Editing a Minibinder Against a Ribosomal Subunit Interface Protein

The starting design is a 68-residue minibinder with two helices, set against a ribosomal subunit interface protein from Candidatus Peregrinibacteria. All structures and binding changes here are computed, not measured.

Target sequence: MLSGTTSPATLPMNIQHFEKGLQYSDRQLMQIARKLGKLATYCKRVKDESSAIRVEAEQRSTKKERDSMKVTVTVELPGKTLRAESRRPNPVEGVDRCIEKLEPQIKRYKEMRMPRQKRTSRSRS

Starting design: NRERRRELLKMMLKMMKELKKLFEEFLKENGGEASDEKRKEFIEYLESVREVAQHMIETYLERREKRQ

The two are predicted to dock like this:
Amino acid sequence: MLSGTTSPATLPMNIQHFEKGLQYSDRQLMQIARKLGKLATYCKRVKDESSAIRVEAEQRSTKKERDSMKVTVTVELPGKTLRAESRRPNPVEGVDRCIEKLEPQIKRYKEMRMPRQKRTSRSRS
Amino acid sequence: NRERRRELLKMMLKMMKELKKLFEEFLKENGGEASDEKRKEFIEYLESVREVAQHMIETYLERREKRQ
């Protein structure tokens, strides 16, 4: 089969990003992608077809000092939507901070689905 | 859309360099050898990063092209 044709919508993760009042530099784009990819390692359900990660970055109209960038990261998971917001001098730090805030939320989400509450599936494997 | 494809390749090459660096750091932190399971998990992480980066870069380039 030709690459990229197995299934046109076979991306493991649904990523949405929206920028308002800014354009990511190449470096920023790469750094953000790296951090969002790491986010996916915290919870495998992030890769579910119905799941999504949404990153919104907005340049504030202030003079852009240390809080000039508002970043919101939303993680849509089966049965739950997680969200974090930050204000930082640039979008990369903003995403980083949001991910830090999302970590305990993801942990709690995973604990709700941990095996101790899990009905015994027919098998492992 | 030769220009967009060239930019995509350029940005993807930069991303691959970053992924190689991450893998090298992973190996160093694991004493140069990691269990097959740990290596598999880390490779899956790298694939996730690559997929995110490709998606974001493609979307970014599409939006930039539309503004031109």

The binder's first helix lies along target Asp26, Met30 and Arg34. Its second touches the same target helix, from Leu29 to Thr41, and the strand carrying target Ile15 and His17. Each candidate edits the binder of the current lead, initially this design.

1. Problem: Does Arg67Leu help predicted binding, hurt it, or neither? Solution: Neither, and the lead stands. Arg67, near the binder's end, only grazes target Gln23, and leucine makes no lasting contact, so little seems at stake.

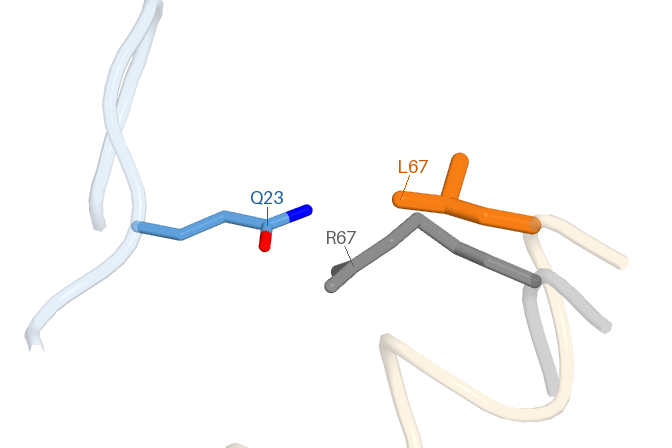
Arg67Leu beside target Gln23, with the old side chain gray, the new one orange and target residues blue. Each close-up shows one of several predicted models, with close polar atoms joined by dashes; the text counts only contacts that most of the models share.

2. Problem: Is the computed effect of Glu44Gln on affinity positive, negative or null? Solution: Essentially null, so the edit is dropped. Glu44, on the second helix, has no stable partner on the target, and neutral glutamine merely brushes target Lys47.

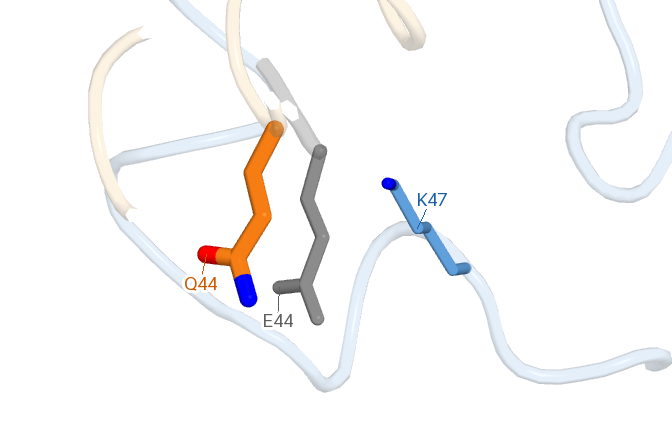
Glu44Gln beside target Lys47.

3. Problem: If the binder carried Val52Arg, would predicted binding get stronger? Solution: No, it would weaken. Valine, midway along the second helix, rests against target Met13, Ile15, Ala33 and Leu36. Arginine yields no reliable pose, probably because this nonpolar patch cannot compensate a buried charge.

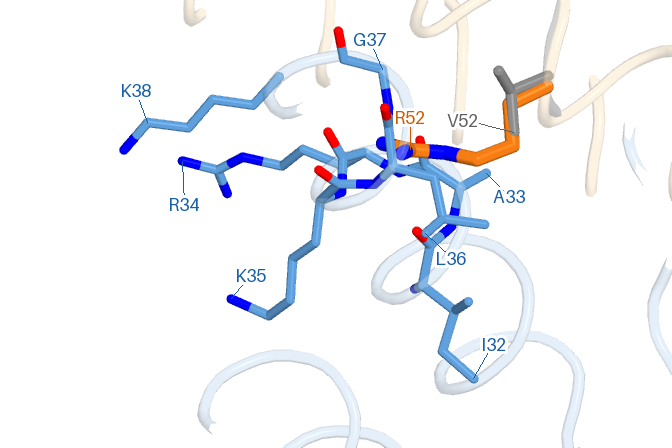
Val52Arg, laid onto the earlier pose, with target Ile32 through Lys38.

4. Problem: How does Val52Trp fare against the current lead? Solution: It is predicted to fare better and becomes the lead. Tryptophan keeps target Met13 and Ile15, trading Ala33 and Leu36 for Gly37, Ala40 and Val46. Its broad ring plausibly covers more nonpolar surface. The pose also shifts: binder Met11 and Met15 gain target Met30 and Arg34 respectively, while binder Lys14 loses its salt bridge to target Asp26.

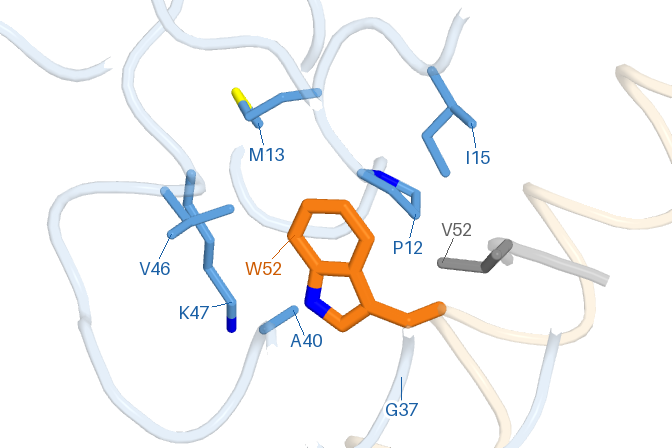
Val52Trp with target Met13, Ile15, Gly37, Ala40 and Val46.

5. Problem: Does Met15Leu make the modelled association less stable? Solution: Yes, so methionine stays. From the first helix it lies against target Met30 and Arg34, whereas leucine keeps only Met30. The shorter, branched side chain apparently cannot span both.

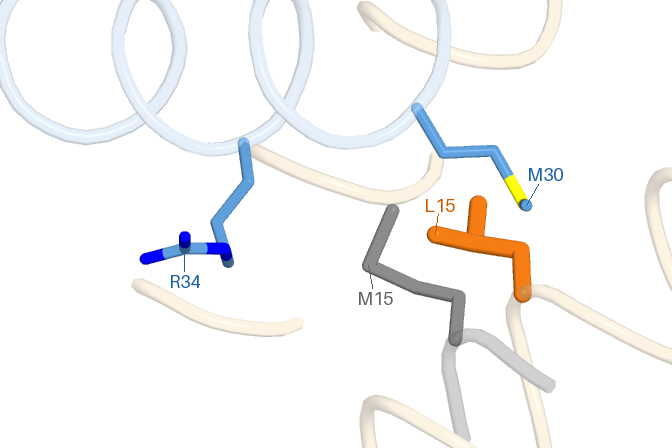
Met15Leu with target Met30 and Arg34.

6. Problem: With Ile57Met, is the binder expected to be less sticky toward the target? Solution: Yes, less sticky, and the edit is discarded. Isoleucine, on the second helix, meets target Leu29 and Ala33. Methionine exchanges Ala33 for Met30, while binder Met11 loses both Leu29 and Met30. The longer chain may crowd out its neighbor.

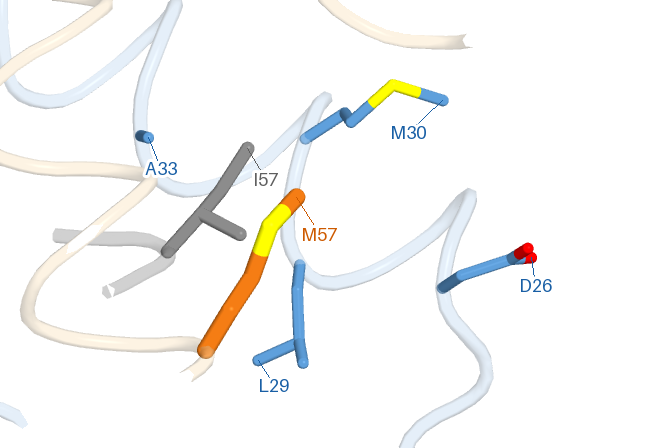
Ile57Met with target Asp26, Leu29, Met30 and Ala33.

7. Problem: Does Met11Arg help, hurt or leave predicted binding alone? Solution: It hurts badly, and the lead is unchanged. Met11, on the first helix, covers target Asp26, Leu29 and Met30. Arginine forms a salt bridge with Asp26 but abandons the other two, and the pose moves. An exposed ion pair seems poor payment for lost hydrophobic packing.

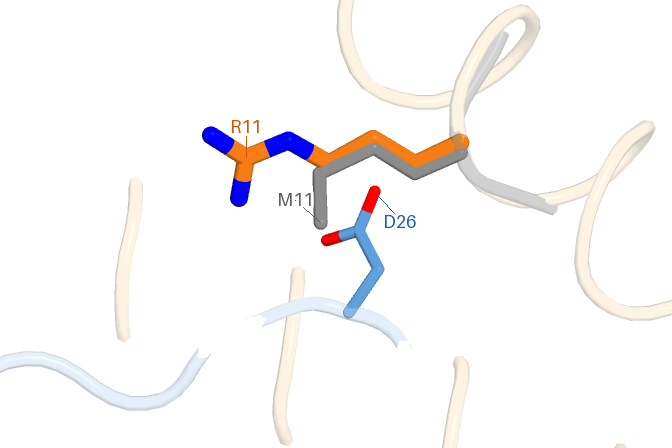
Met11Arg beside target Asp26, with the old binder laid onto the new pose.

8. Problem: Is the predicted effect of Lys14Arg positive, negative or null? Solution: Negative, so lysine remains. Both side chains rest on target Met30, and arginine adds a salt bridge to target Asp26. However, the binder shifts, its Met11 losing target Met30 and its Met15 losing target Arg34. These losses may outweigh the new contacts.

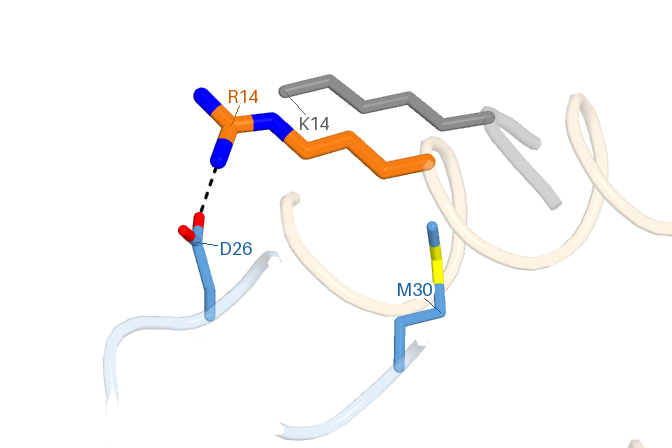
Lys14Arg with target Asp26 and Met30.

9. Problem: Would Leu22Ile strengthen modelled binding? Solution: Yes, and this candidate takes the lead. Leu22, on the first helix, now has no persistent target contact, and isoleucine only skims target Arg34. So faint a contact does not explain the gain.

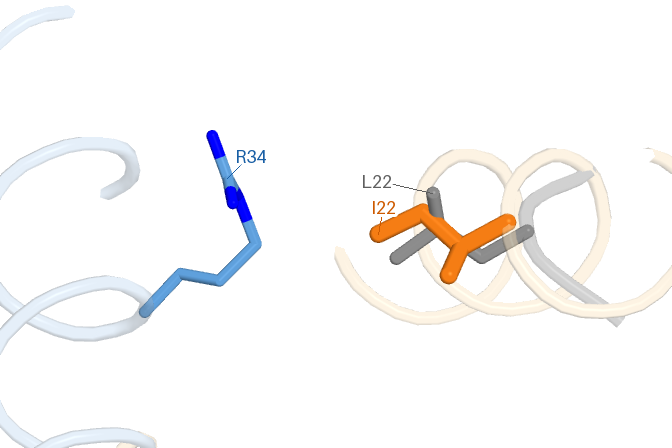
Leu22Ile beside target Arg34.

10. Problem: How does Glu51Asn compare with the current lead? Solution: It fares worse in the prediction and is set aside. Glutamate, on the second helix, lightly touches target Lys47, while the shorter, neutral asparagine holds no contact. A weak charge attraction may be lost, though the evidence is thin.

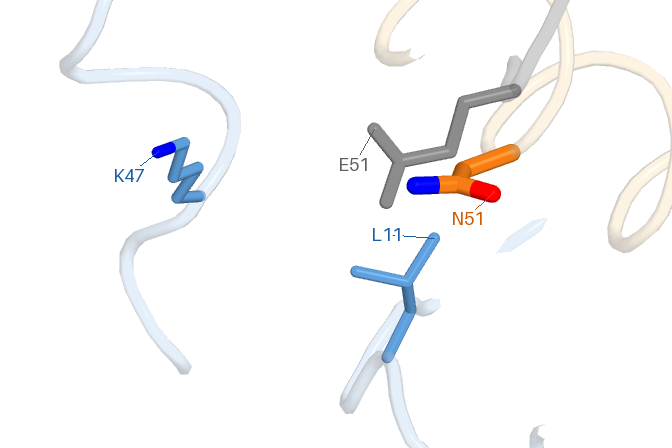
Glu51Asn with target Leu11 and Lys47.

11. Problem: Does Met56Arg destabilize the computed complex? Solution: Yes, severely, so the lead stands. Met56 sits between strand and helix on target Ile15, Ala33 and Leu36, with a backbone hydrogen bond to target His17. No dependable pose emerges with arginine, whose charge likely suits this greasy groove poorly.

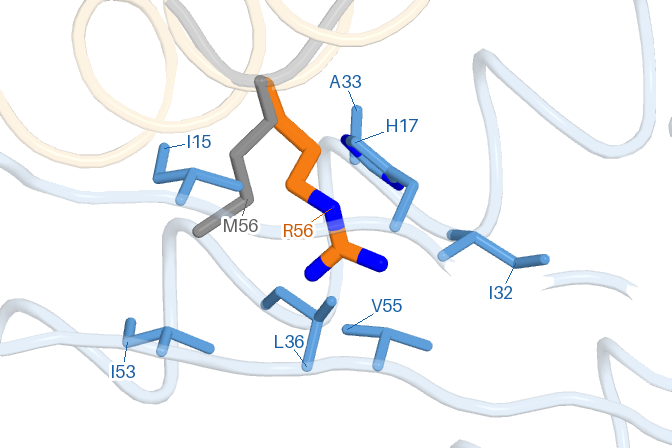
Met56Arg, laid onto the earlier pose, with target Ile15, His17, Ala33 and Leu36.

12. Problem: Does Leu19Trp make the binder less sticky in the model? Solution: Yes, far less, and leucine is kept. Leu19, on the first helix, hardly reaches target Arg34, and the tryptophan variant cannot be placed with confidence. The contacts give no reason, though the bulky ring might disturb the binder's own helix packing.

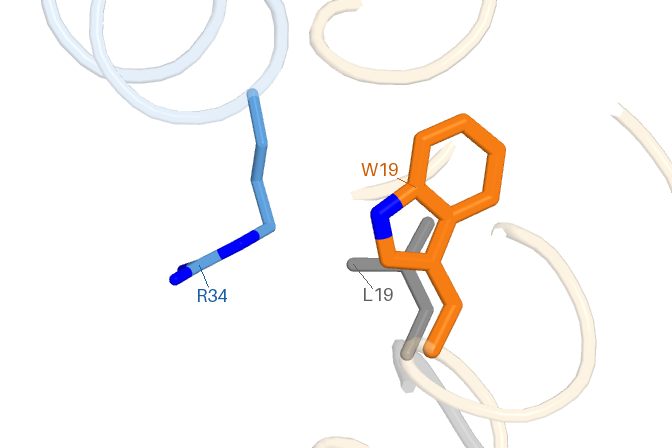
Leu19Trp beside target Arg34.

13. Problem: Is Glu7Asp helpful, harmful or neutral for predicted binding? Solution: Harmful, so it is not adopted. Glu7, early in the first helix, lies near the likewise negative target Asp26, and aspartate withdraws from contact. Easing that repulsion should help, so the contacts leave this unexplained. Aspartate's lower helix propensity is one possibility.

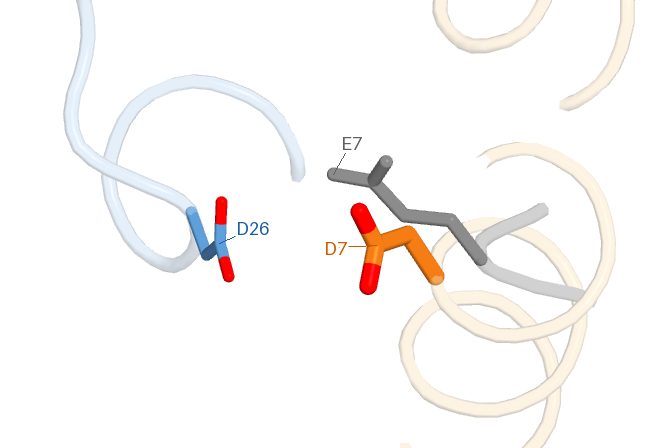
Glu7Asp beside target Asp26.

14. Problem: What effect does Trp52Leu have on computed affinity? Solution: A strongly negative one, and tryptophan stays. Leucine returns to valine's partners, target Met13, Ile15, Ala33 and Leu36, giving up Gly37, Ala40 and Val46. Binder Met11 and Met15 lose packing too, and a new salt bridge from binder Glu25 to target Arg34 does not rescue it. Alongside valine and arginine, this suggests the site favors a side chain both large and nonpolar.

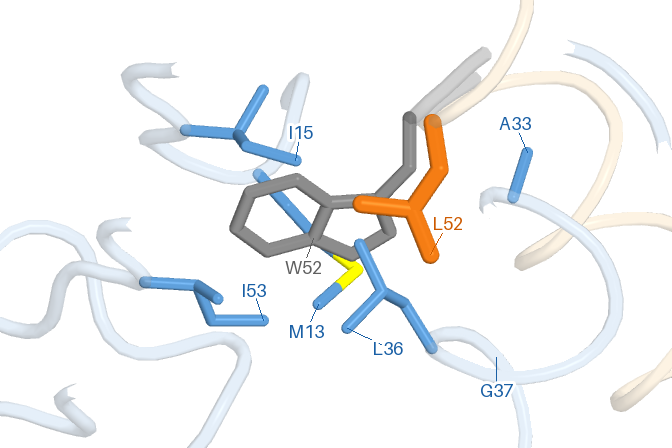
Trp52Leu with target Met13, Ile15, Ala33, Leu36 and Gly37, the old binder laid onto the new pose.

15. Problem: If the binder carried Tyr45Pro, would it be expected to bind more strongly? Solution: No, much more weakly, so the lead holds. Tyrosine lies against target Lys38 and Thr41, and proline leaves the pose uncertain. It removes the ring and probably distorts the second helix, two effects this candidate cannot separate.

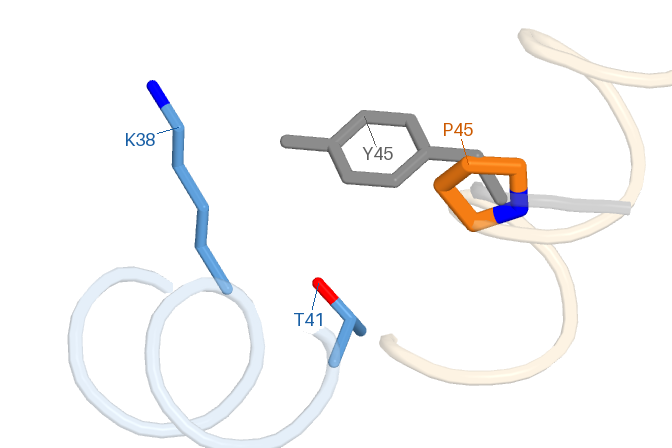
Tyr45Pro, laid onto the earlier pose, with target Lys38 and Thr41.

16. Problem: How does His55Arg fare beside the current lead? Solution: Better, by prediction, and it becomes the lead. Histidine, on the second helix, contacts target Met13 and Ile15 and hydrogen-bonds to the Met13 backbone. Arginine keeps both partners without that bond, so the contacts do not account for the gain. Perhaps its long stem covers them while its charge stays in water.

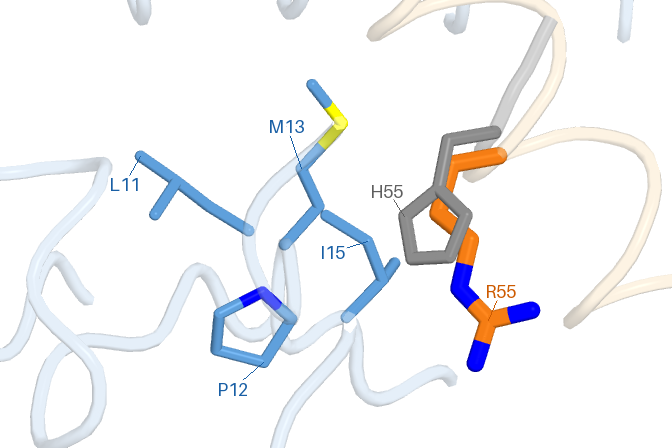
His55Arg with target Leu11, Pro12, Met13 and Ile15.

17. Problem: Does Ala53Gly make the predicted association less stable? Solution: Yes, much less, and alanine is retained. Its methyl group fits against target Ala33, which glycine scarcely touches, although binder Val49 gains target Arg34. Glycine likely leaves a gap and loosens the second helix.

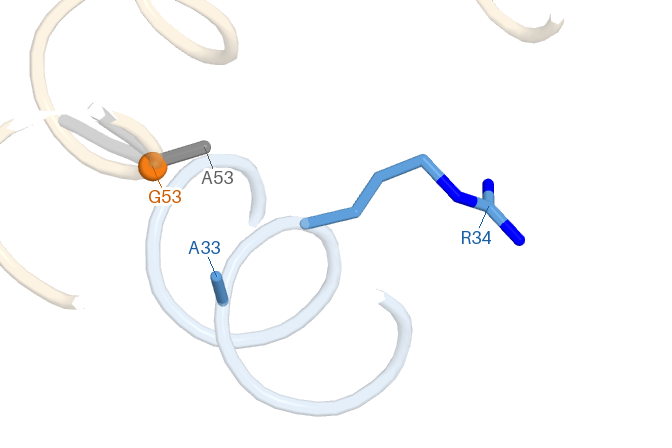
Ala53Gly with target Ala33 and Arg34.

The best design carries Leu22Ile/Val52Trp/His55Arg. It has a confidently modelled interface and is predicted to bind far better than the start.

Final design: NRERRRELLKMMLKMMKELKKIFEEFLKENGGEASDEKRKEFIEYLESVREWAQRMIETYLERREKRQ

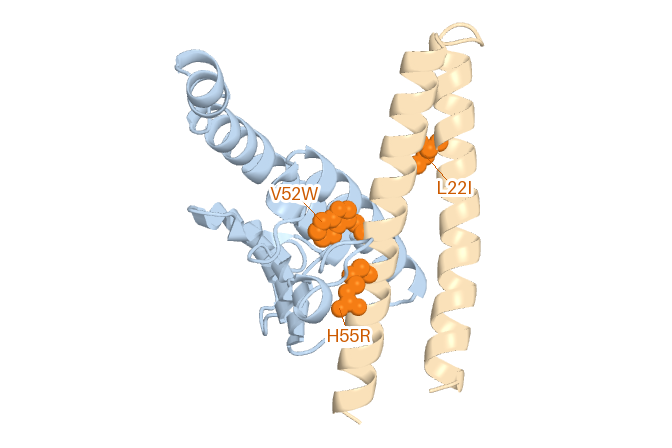
The final complex, with the target pale blue, the binder pale orange and side chains that differ from the start as orange spheres.

The predictions favor a nonpolar core on the binder's second helix: a large aromatic at 52 reaching from target Met13 and Ile15 to Ala40 and Val46, alanine at 53 against target Ala33, methionine at 56 in the groove, and isoleucine at 57 on target Leu29. On the first helix, they favor methionines at 11 and 15 covering target Leu29, Met30 and Arg34. Binder Thr59, Tyr60 and Arg63 also meet target His17, but their importance is untested.

Around this core, the predictions prefer isoleucine at 22, arginine at 55 and glutamates at 7 and 51, for less certain reasons, and tolerate the edits tried at 44 and 67. They disfavor arginine at 52 or 56, tryptophan at 19, proline at 45, glycine at 53, and salt bridges to target Asp26 that come at the cost of hydrophobic packing.